Biochemist: The target is a Cupin 2 conserved barrel domain-containing protein, possibly just one domain of it: MKRVYSNVDQGALLLTICHFSDITESRKDLSPESECLQAAAKKIPPGTKFRPHRHNEVVRNTRHTQEAWVVLQGRVLAKFYDLDDQIILEEELSAGSCAIVYRAGHGFEVLEDETVLYEFKSGPYFGSETDKEFID

The starting design is a 73-residue minibinder: LIELIAAVYIDSDGQIYYADDDTKIYFPPGSSVDLDGDDDVPALKDDDYIKYEDDDYIIYRDKDGTVYVRYLN

Folding the sequences together gives this model.
């Protein structure tokens, strides 16, 4: 599992990458507890039961939009950028790869036909005009 | 393209980066890299800054801006 930190805000975690082959334990926490986008990988044997439950209502104040991608099939070249818009990581993502950004700029290039992924991101969404700024 | 040490390169614009098959990690502008490789990689100190870590290696920077690649066995 890969973790990349900012050169601009030293010690700030920018992103996590987890490939399918990295998932060898019953539970792998992908994001730090302090981040608003919580993610875990689970390796679950047959016959395991989870008690049904509903989470309590909790007020949270967050300022960062955080995103995760899970590649289902195909390949992408993901590019990640530091808080000063300098490129810091290029990573190929394929089936079973998960990427999580906490504060990083990011872009994709699709490398393969029939590439399919899930995208998850913190909300609410306030429309495209206020959502993002492009990196040239 | 010049390989400075194993898997660490510099391009024609002076950009230093680490690269393997799936991954390319860019060092900040003005970084220096220890050209002696793994021979005398300093132990990580409390005031050093981790830049990248995975199961196989860690990249960190000391207070003077020198970047180290430490391979984990």
């Amino acid at each position: 599992m890969k973790r990349v930190y900012s050169n601009v805000d030293q010690g700030a975690l920018l992103l996590t990458i987890c490939h399918f082959s990295d998932i060898t334990e019953s539970r792998k926490d992908l994001s730090p507890e302090s981040e608003c986008l919580q993610a875990a990988a689970k390796k679950i044997p047959p016959g395991t039961k989870f008690r049904p439950h509903r989470h309590n209502e909790v007020v949270r104040n967050t300022r960062h939009t955080q995103e995760a991608w899970v590649v289902l099939q195909g390949r992408v070249l993901a590019k990640f950028y530091d808080l000063d818009d300098q490129i810091i990581l290029e990573e190929e993502l394929s089936a079973g790869s998960c990427a999580i950004v906490y504060r990083a700029g990011h872009g994709f290039e699709v490398l393969e036909d029939e590439t399919v992924l899930y995208e998850f991101k913190s909300g609410p969404y306030f429309g495209s005009e206020t959502d993002k700024e492009f990196i040239d | 393209l010049i390989e400075l040490i194993a898997a660490v390169y510099i391009d024609s614009d002076g950009q230093i980066y680490y690269a393997d098959d799936d991954t390319k990690i860019y060092f900040p502008p003005g970084s220096s890299v220890d050209l002696d490789g793994d021979d005398d990689v300093p132990a990580l100190k409390d005031d050093d800054y981790i830049k990248y870590e995975d199961d196989d290696y860690i990249i960190y920077r000391d207070k003077d801006g020198t970047v180290y690649v430490r391979y984990l066995n």

How does it sit on the target?

Structural biologist: The structures and effects I describe are all computed, not measured. The binder pairs its third and fourth strands with target strands through backbone hydrogen bonds. On one side, binder D22, K24 and Y26 pair with target E92, E90 and I88. On the other, binder K51 and E53 pair with target Y5 and R3, while binder Y52 rests against target K2 and V4.

Biochemist: How is the thermodynamic favourability of binding affected by the binder mutation E53->Q?

Structural biologist: It is predicted to go down. Binder E53, in the fourth strand, forms a salt bridge with target R3 and a hydrogen bond to target Y5, and lies against both. Glutamine has a similar shape but no charge, and this candidate cannot be placed reliably on the target. The charge may matter in this starting context, so E53 stays.

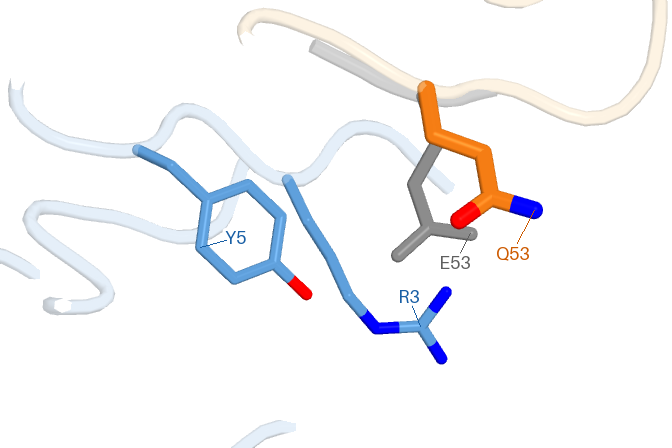
Binder E53->Q beside target R3 and Y5, with the old side chain gray, the new one orange and target residues blue. Throughout, dashed lines are the polar contacts of just the one model drawn; the discussion ignores those that don't recur across predictions.

Biochemist: In what direction, if any, would K24->L + R61->S move binding?

Structural biologist: It stays put in the prediction. Binder L24, in the third strand, keeps lysine's backbone pairing and packing with target E90. In the fifth strand, R61 only grazes target Q10, and serine makes no lasting contact. Binder D55 also loses its hydrogen bond to the backbone of target M1. Neither mutation is kept.

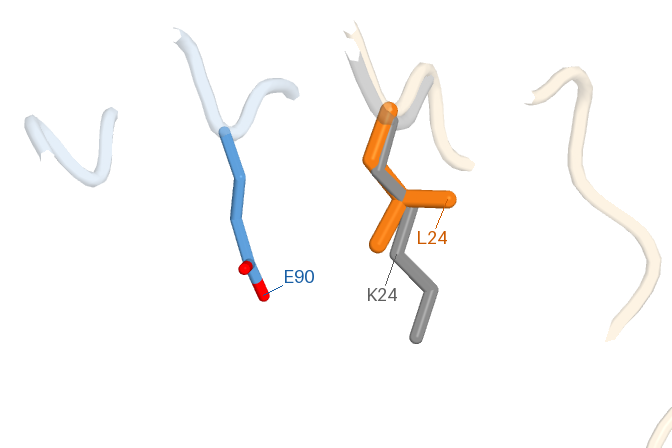
Binder K24->L beside target E90.

Biochemist: Does Y49->F leave binding intact?

Structural biologist: Yes, predicted binding is essentially untouched. Either ring at this fourth-strand position rests against target Q10, which suggests the tyrosine hydroxyl adds little. The starting sequence remains the working design.

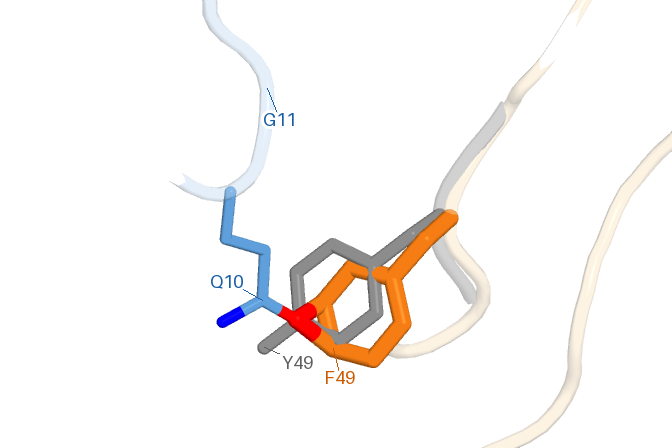
Binder Y49->F near target Q10 and G11.

Biochemist: Does D54->K undermine what the working design already does well?

Structural biologist: Yes, it is predicted to weaken binding. Binder D54, in the loop after the fourth strand, lies against target K2 and forms a salt bridge with it. With lysine there, no dependable arrangement emerges, probably because an attraction becomes a repulsion between positive charges. D54 stays.

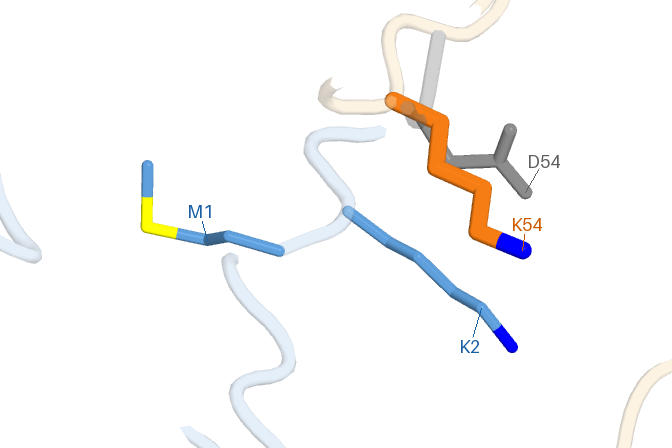
Binder D54->K near target M1 and K2.

Biochemist: What verdict would you give T23->E?

Structural biologist: Unfavourable; expected binding goes down. Binder T23, in the third strand, sits against target E91 and hydrogen bonds to it. The glutamate candidate has no well-defined placement and is dropped. A likely reason is that it trades a small hydrogen bond donor for a negative charge facing an acidic stretch.

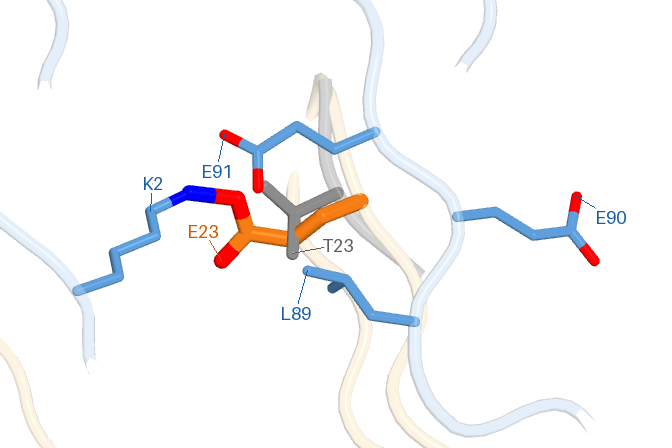
Binder T23->E among target K2, L89, E90 and E91.

Biochemist: How does K24->L alone affect the favourability of binding?

Structural biologist: The computed favourability goes down, so K24 stays. Lysine pairs with and lies along target E90, whereas this candidate's position is uncertain. Losing a positive charge near an acid might cost something, but the same leucine is tolerated alongside R61->S. The contacts don't explain that difference.

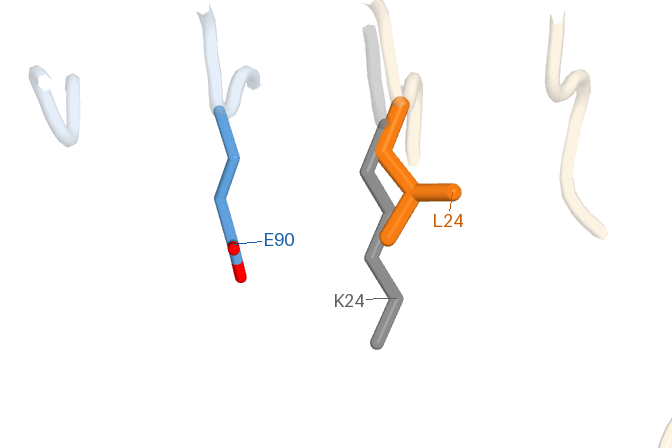
Binder K24->L next to target E90.

Biochemist: Which way, if any, would T23->N move binding?

Structural biologist: Downward, by the prediction. Asparagine is neutral and can donate hydrogen bonds, yet threonine's fit against target E91 gives way to an unsettled complex. Since glutamate also fares worse, charge is probably only part of the story. Threonine's compact, branched shape may suit this strand, and it is retained.

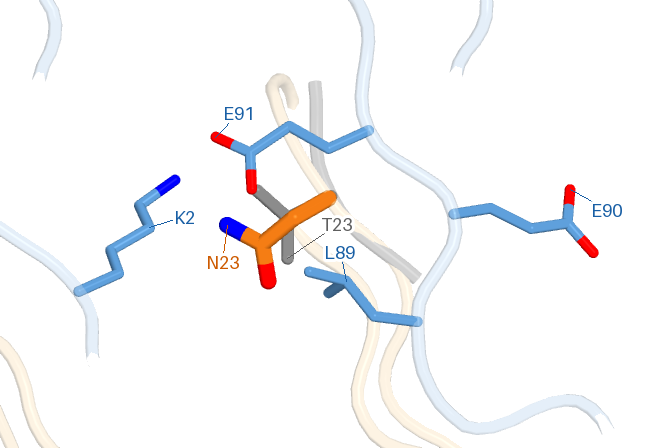
Binder T23->N among target K2, L89, E90 and E91.

Biochemist: Does D22->Y + I50->L leave binding intact?

Structural biologist: Yes, and predicted binding improves. Binder D22, in the loop before the third strand, holds a negative charge close to target E92. Tyrosine keeps the backbone hydrogen bond, removes that charge and lies against E92. In the fourth strand, binder L50 meets target Y5 as isoleucine does. Relief of repulsion is a plausible cause, but the mutations come together, so neither can claim the gain. Both enter the working design.

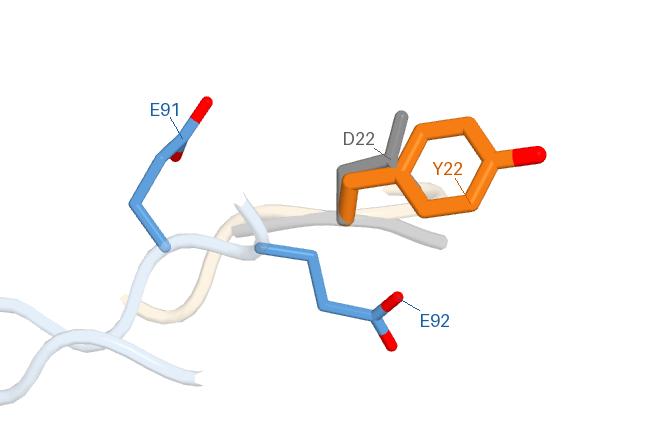
Binder D22->Y beside target E91 and E92.

Biochemist: Does K51->N undermine what this working design does well?

Structural biologist: No, it is predicted to build on it. In this design, binder K51 offers only its fourth-strand backbone pairing with target Y5. Asparagine preserves that and adds a hydrogen bond to N7, in a target loop. The shorter side chain seems better placed to meet N7, and it is carried forward.

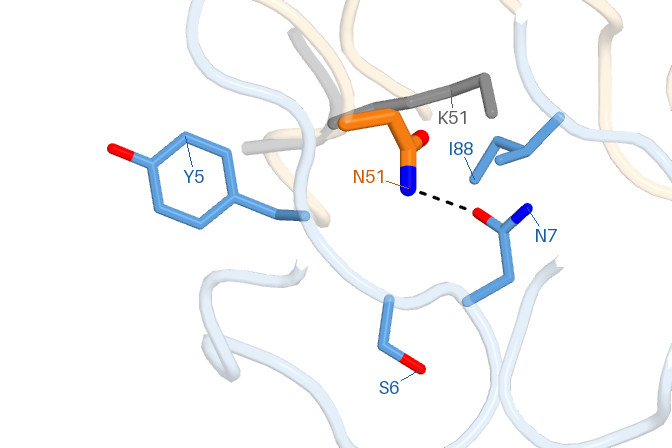
Binder K51->N among target Y5, S6, N7 and I88.

Biochemist: What is your verdict on N51->L?

Structural biologist: Favourable; modelled binding goes up. The backbone pairing with target Y5 persists, and leucine presses against target N7 in place of the hydrogen bond. Elsewhere, binder Y49 gains contact with target N7, binder T23 hydrogen bonds to target K2, and binder D46 gains a backbone hydrogen bond to target Q10. Across lysine, asparagine and leucine, I infer that engaging N7 helps, and that a snug fit serves better than a polar bond. L51 joins the working design.

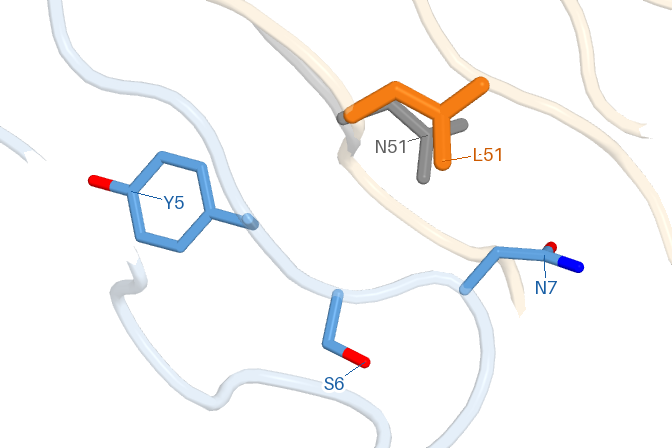
Binder N51->L beside target Y5, S6 and N7.

Biochemist: How is the favourability of binding affected by P28->A + E53->D?

Structural biologist: It is about the same in the prediction. In the loop after the third strand, alanine touches target N7 as proline does. Binder D53 keeps the backbone pairing and salt bridge with target R3 and the hydrogen bond to target Y5, though the shorter side chain stops packing against Y5. The hydrogen bonds from binder T23 to target K2 and binder D55 to target M1 disappear, as does the like-charge approach of D55 to target D22. These changes may offset each other. Neither mutation is adopted.

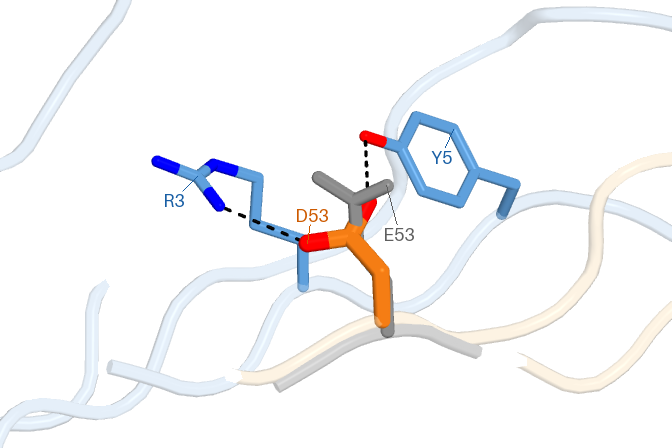
Binder E53->D beside target R3 and Y5.

Biochemist: In what direction, if any, would Q15->R + I25->V move binding?

Structural biologist: Sharply downward, as predicted from a complex that no longer settles into a reliable arrangement. Beforehand, binder Q15 in the second strand only brushes target I87, and binder I25 in the third only brushes target I88 and L89. Such light contacts don't explain so large a loss. The mutations might disturb the binder's own sheet, but their effects cannot be separated. Both are discarded.

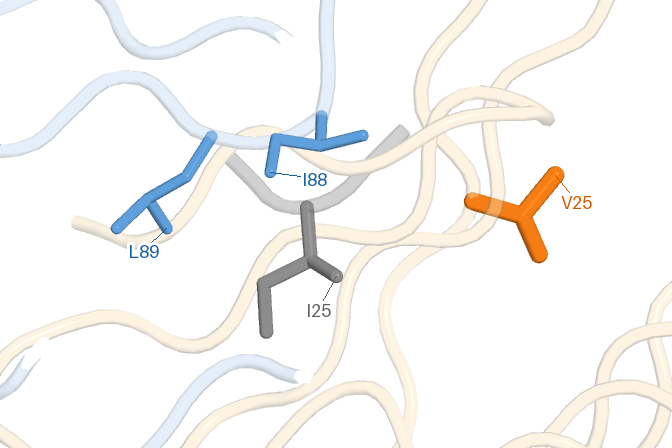
Binder I25->V near target I88 and L89, with the candidate laid onto the working design's pose.

Biochemist: Does E53->Q leave binding intact in the present working design?

Structural biologist: Yes, computed binding is essentially unchanged. Glutamine retains the backbone pairing with target R3 but gives up the salt bridge, the packing and the hydrogen bond to target Y5. The same mutation hurts the starting design, so the mutations since adopted may make those contacts dispensable. With no gain, E53 stays.

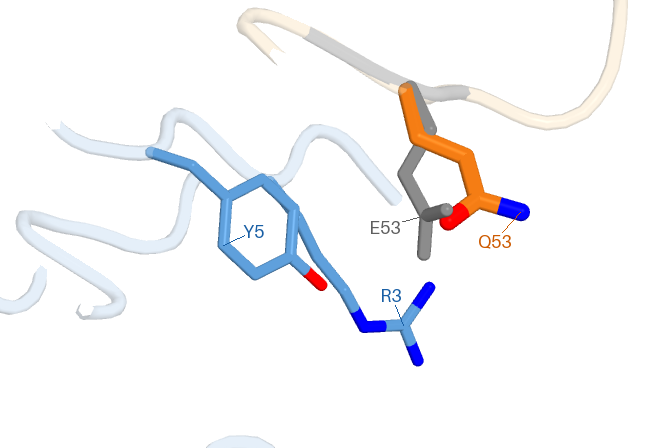
Binder E53->Q next to target R3 and Y5.

Biochemist: Does R61->K undermine the working design?

Structural biologist: No, it is expected to keep pace. Binder R61 now just skims target N7, while lysine hydrogen bonds to it. Meanwhile, binder D46 loses its bond to target Q10, binder Y49 its packing with target N7, and binder E53 its salt bridge with target R3. The exchange appears roughly even, and R61 remains.

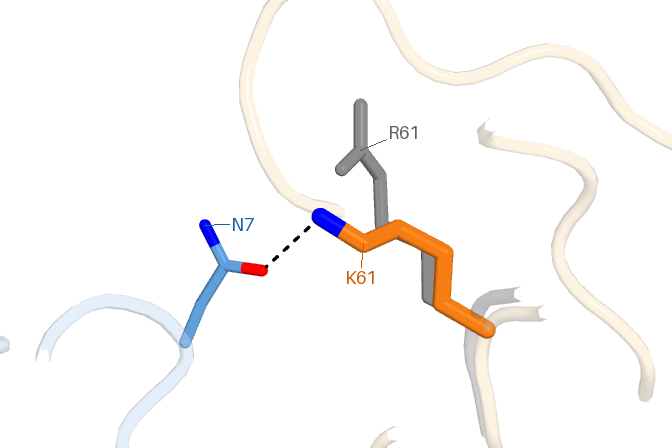
Binder R61->K beside target N7.

Biochemist: What verdict would you give D48->S?

Structural biologist: Neutral; predicted binding is flat. Binder D48, in the loop before the fourth strand, makes a backbone hydrogen bond to target Q10, whereas serine has no persistent contact. Binder D46 also lets go of Q10, while binder Y49 gains a hydrogen bond to target N7. This edge of the interface seems able to rearrange at little cost. The mutation is not kept.

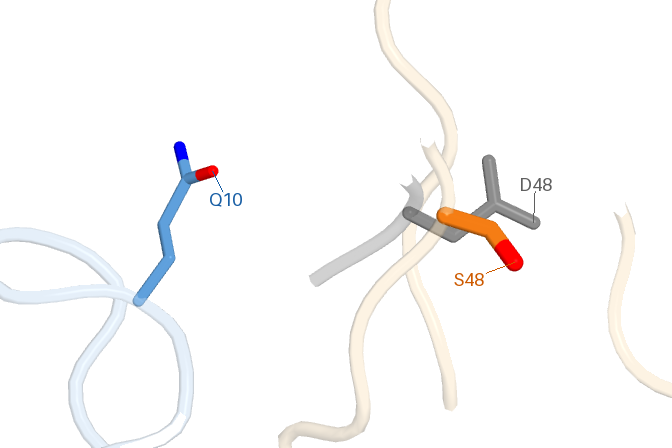
Binder D48->S near target Q10.

Biochemist: How does Y22->K + Y26->R affect the favourability of binding?

Structural biologist: It is predicted to fall steeply. Binder K22 keeps the backbone bond to target E92 but loses tyrosine's packing. Binder Y26, in the third strand, lies across target I87, I88 and E90 and hydrogen bonds to E90; arginine keeps only the I87 contact and the backbone pairing with I88. Binder T23 also loses its bond to target K2, and binder P29 its contact with target Q86. Positive charges look attractive beside this acidic strand, yet apparently cannot replace the rings' packing. Either mutation could be responsible, and both tyrosines stay.

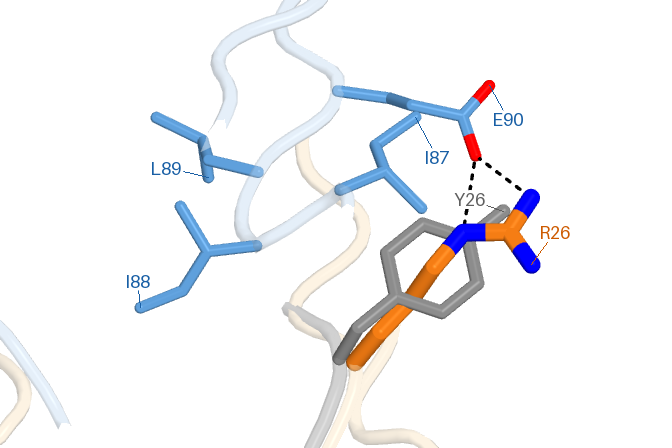
Binder Y26->R beside target I87, I88, L89 and E90.

Biochemist: Which way, if any, would Y22->T + V69->I move binding?

Structural biologist: Neither way; modelled binding holds steady. Binder T22 keeps the backbone pairing and packing with target E92 and adds a hydrogen bond to target E91. Binder position 69, in the sixth strand, has no consistent target contact with either side chain. Binder D55 loses both its bond to target M1 and its proximity to target D22. At least in this combination, binder position 22 seems not to need a ring. The working design is unchanged.

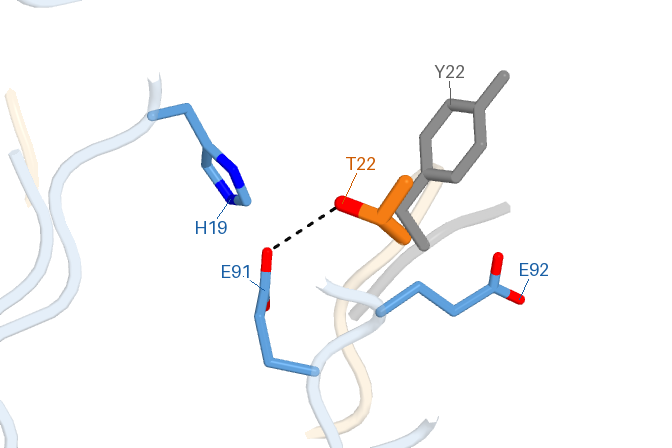
Binder Y22->T near target H19, E91 and E92.

Biochemist: Which design comes out best overall?

Structural biologist: The one carrying D22->Y + I50->L + K51->L, with L51 reached by way of asparagine. Its predicted binding is far better than the start's, and its interface is modelled with confidence: LIELIAAVYIDSDGQIYYADDYTKIYFPPGSSVDLDGDDDVPALKDDDYLLYEDDDYIIYRDKDGTVYVRYLN

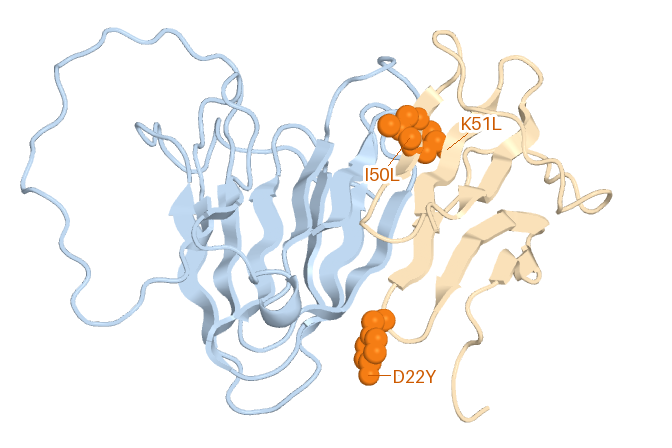
The whole final complex, with the target pale blue, the binder pale orange and side chains that differ from the start as orange spheres.

Biochemist: So what does this target want from a binder?

Structural biologist: The predictions favour backbone pairing along both target strands, supported by closely fitting side chains. Facing target I88 to E92, they favour an uncharged residue that packs at binder position 22, such as tyrosine or threonine, and threonine at 23 over glutamate or asparagine. Binder K24 is safest retained. So are Q15, I25 and the Y26 ring, although that evidence comes from paired mutations.

Facing target K2 to N7, they favour leucine at binder position 51, with a hydrophobic residue at 50 against target Y5 and aspartate at 54 for target K2. Binder Y52 sits within this patch but is untested. An acid at binder 53 for target R3 matters in the starting design and less in the improved one, while binder positions 28, 48, 49 and 61 tolerate the substitutions tried.

They argue against placing like charges opposite target K2, E91 or E92, and against giving up aromatic packing merely to bring positive charge near the acidic strand.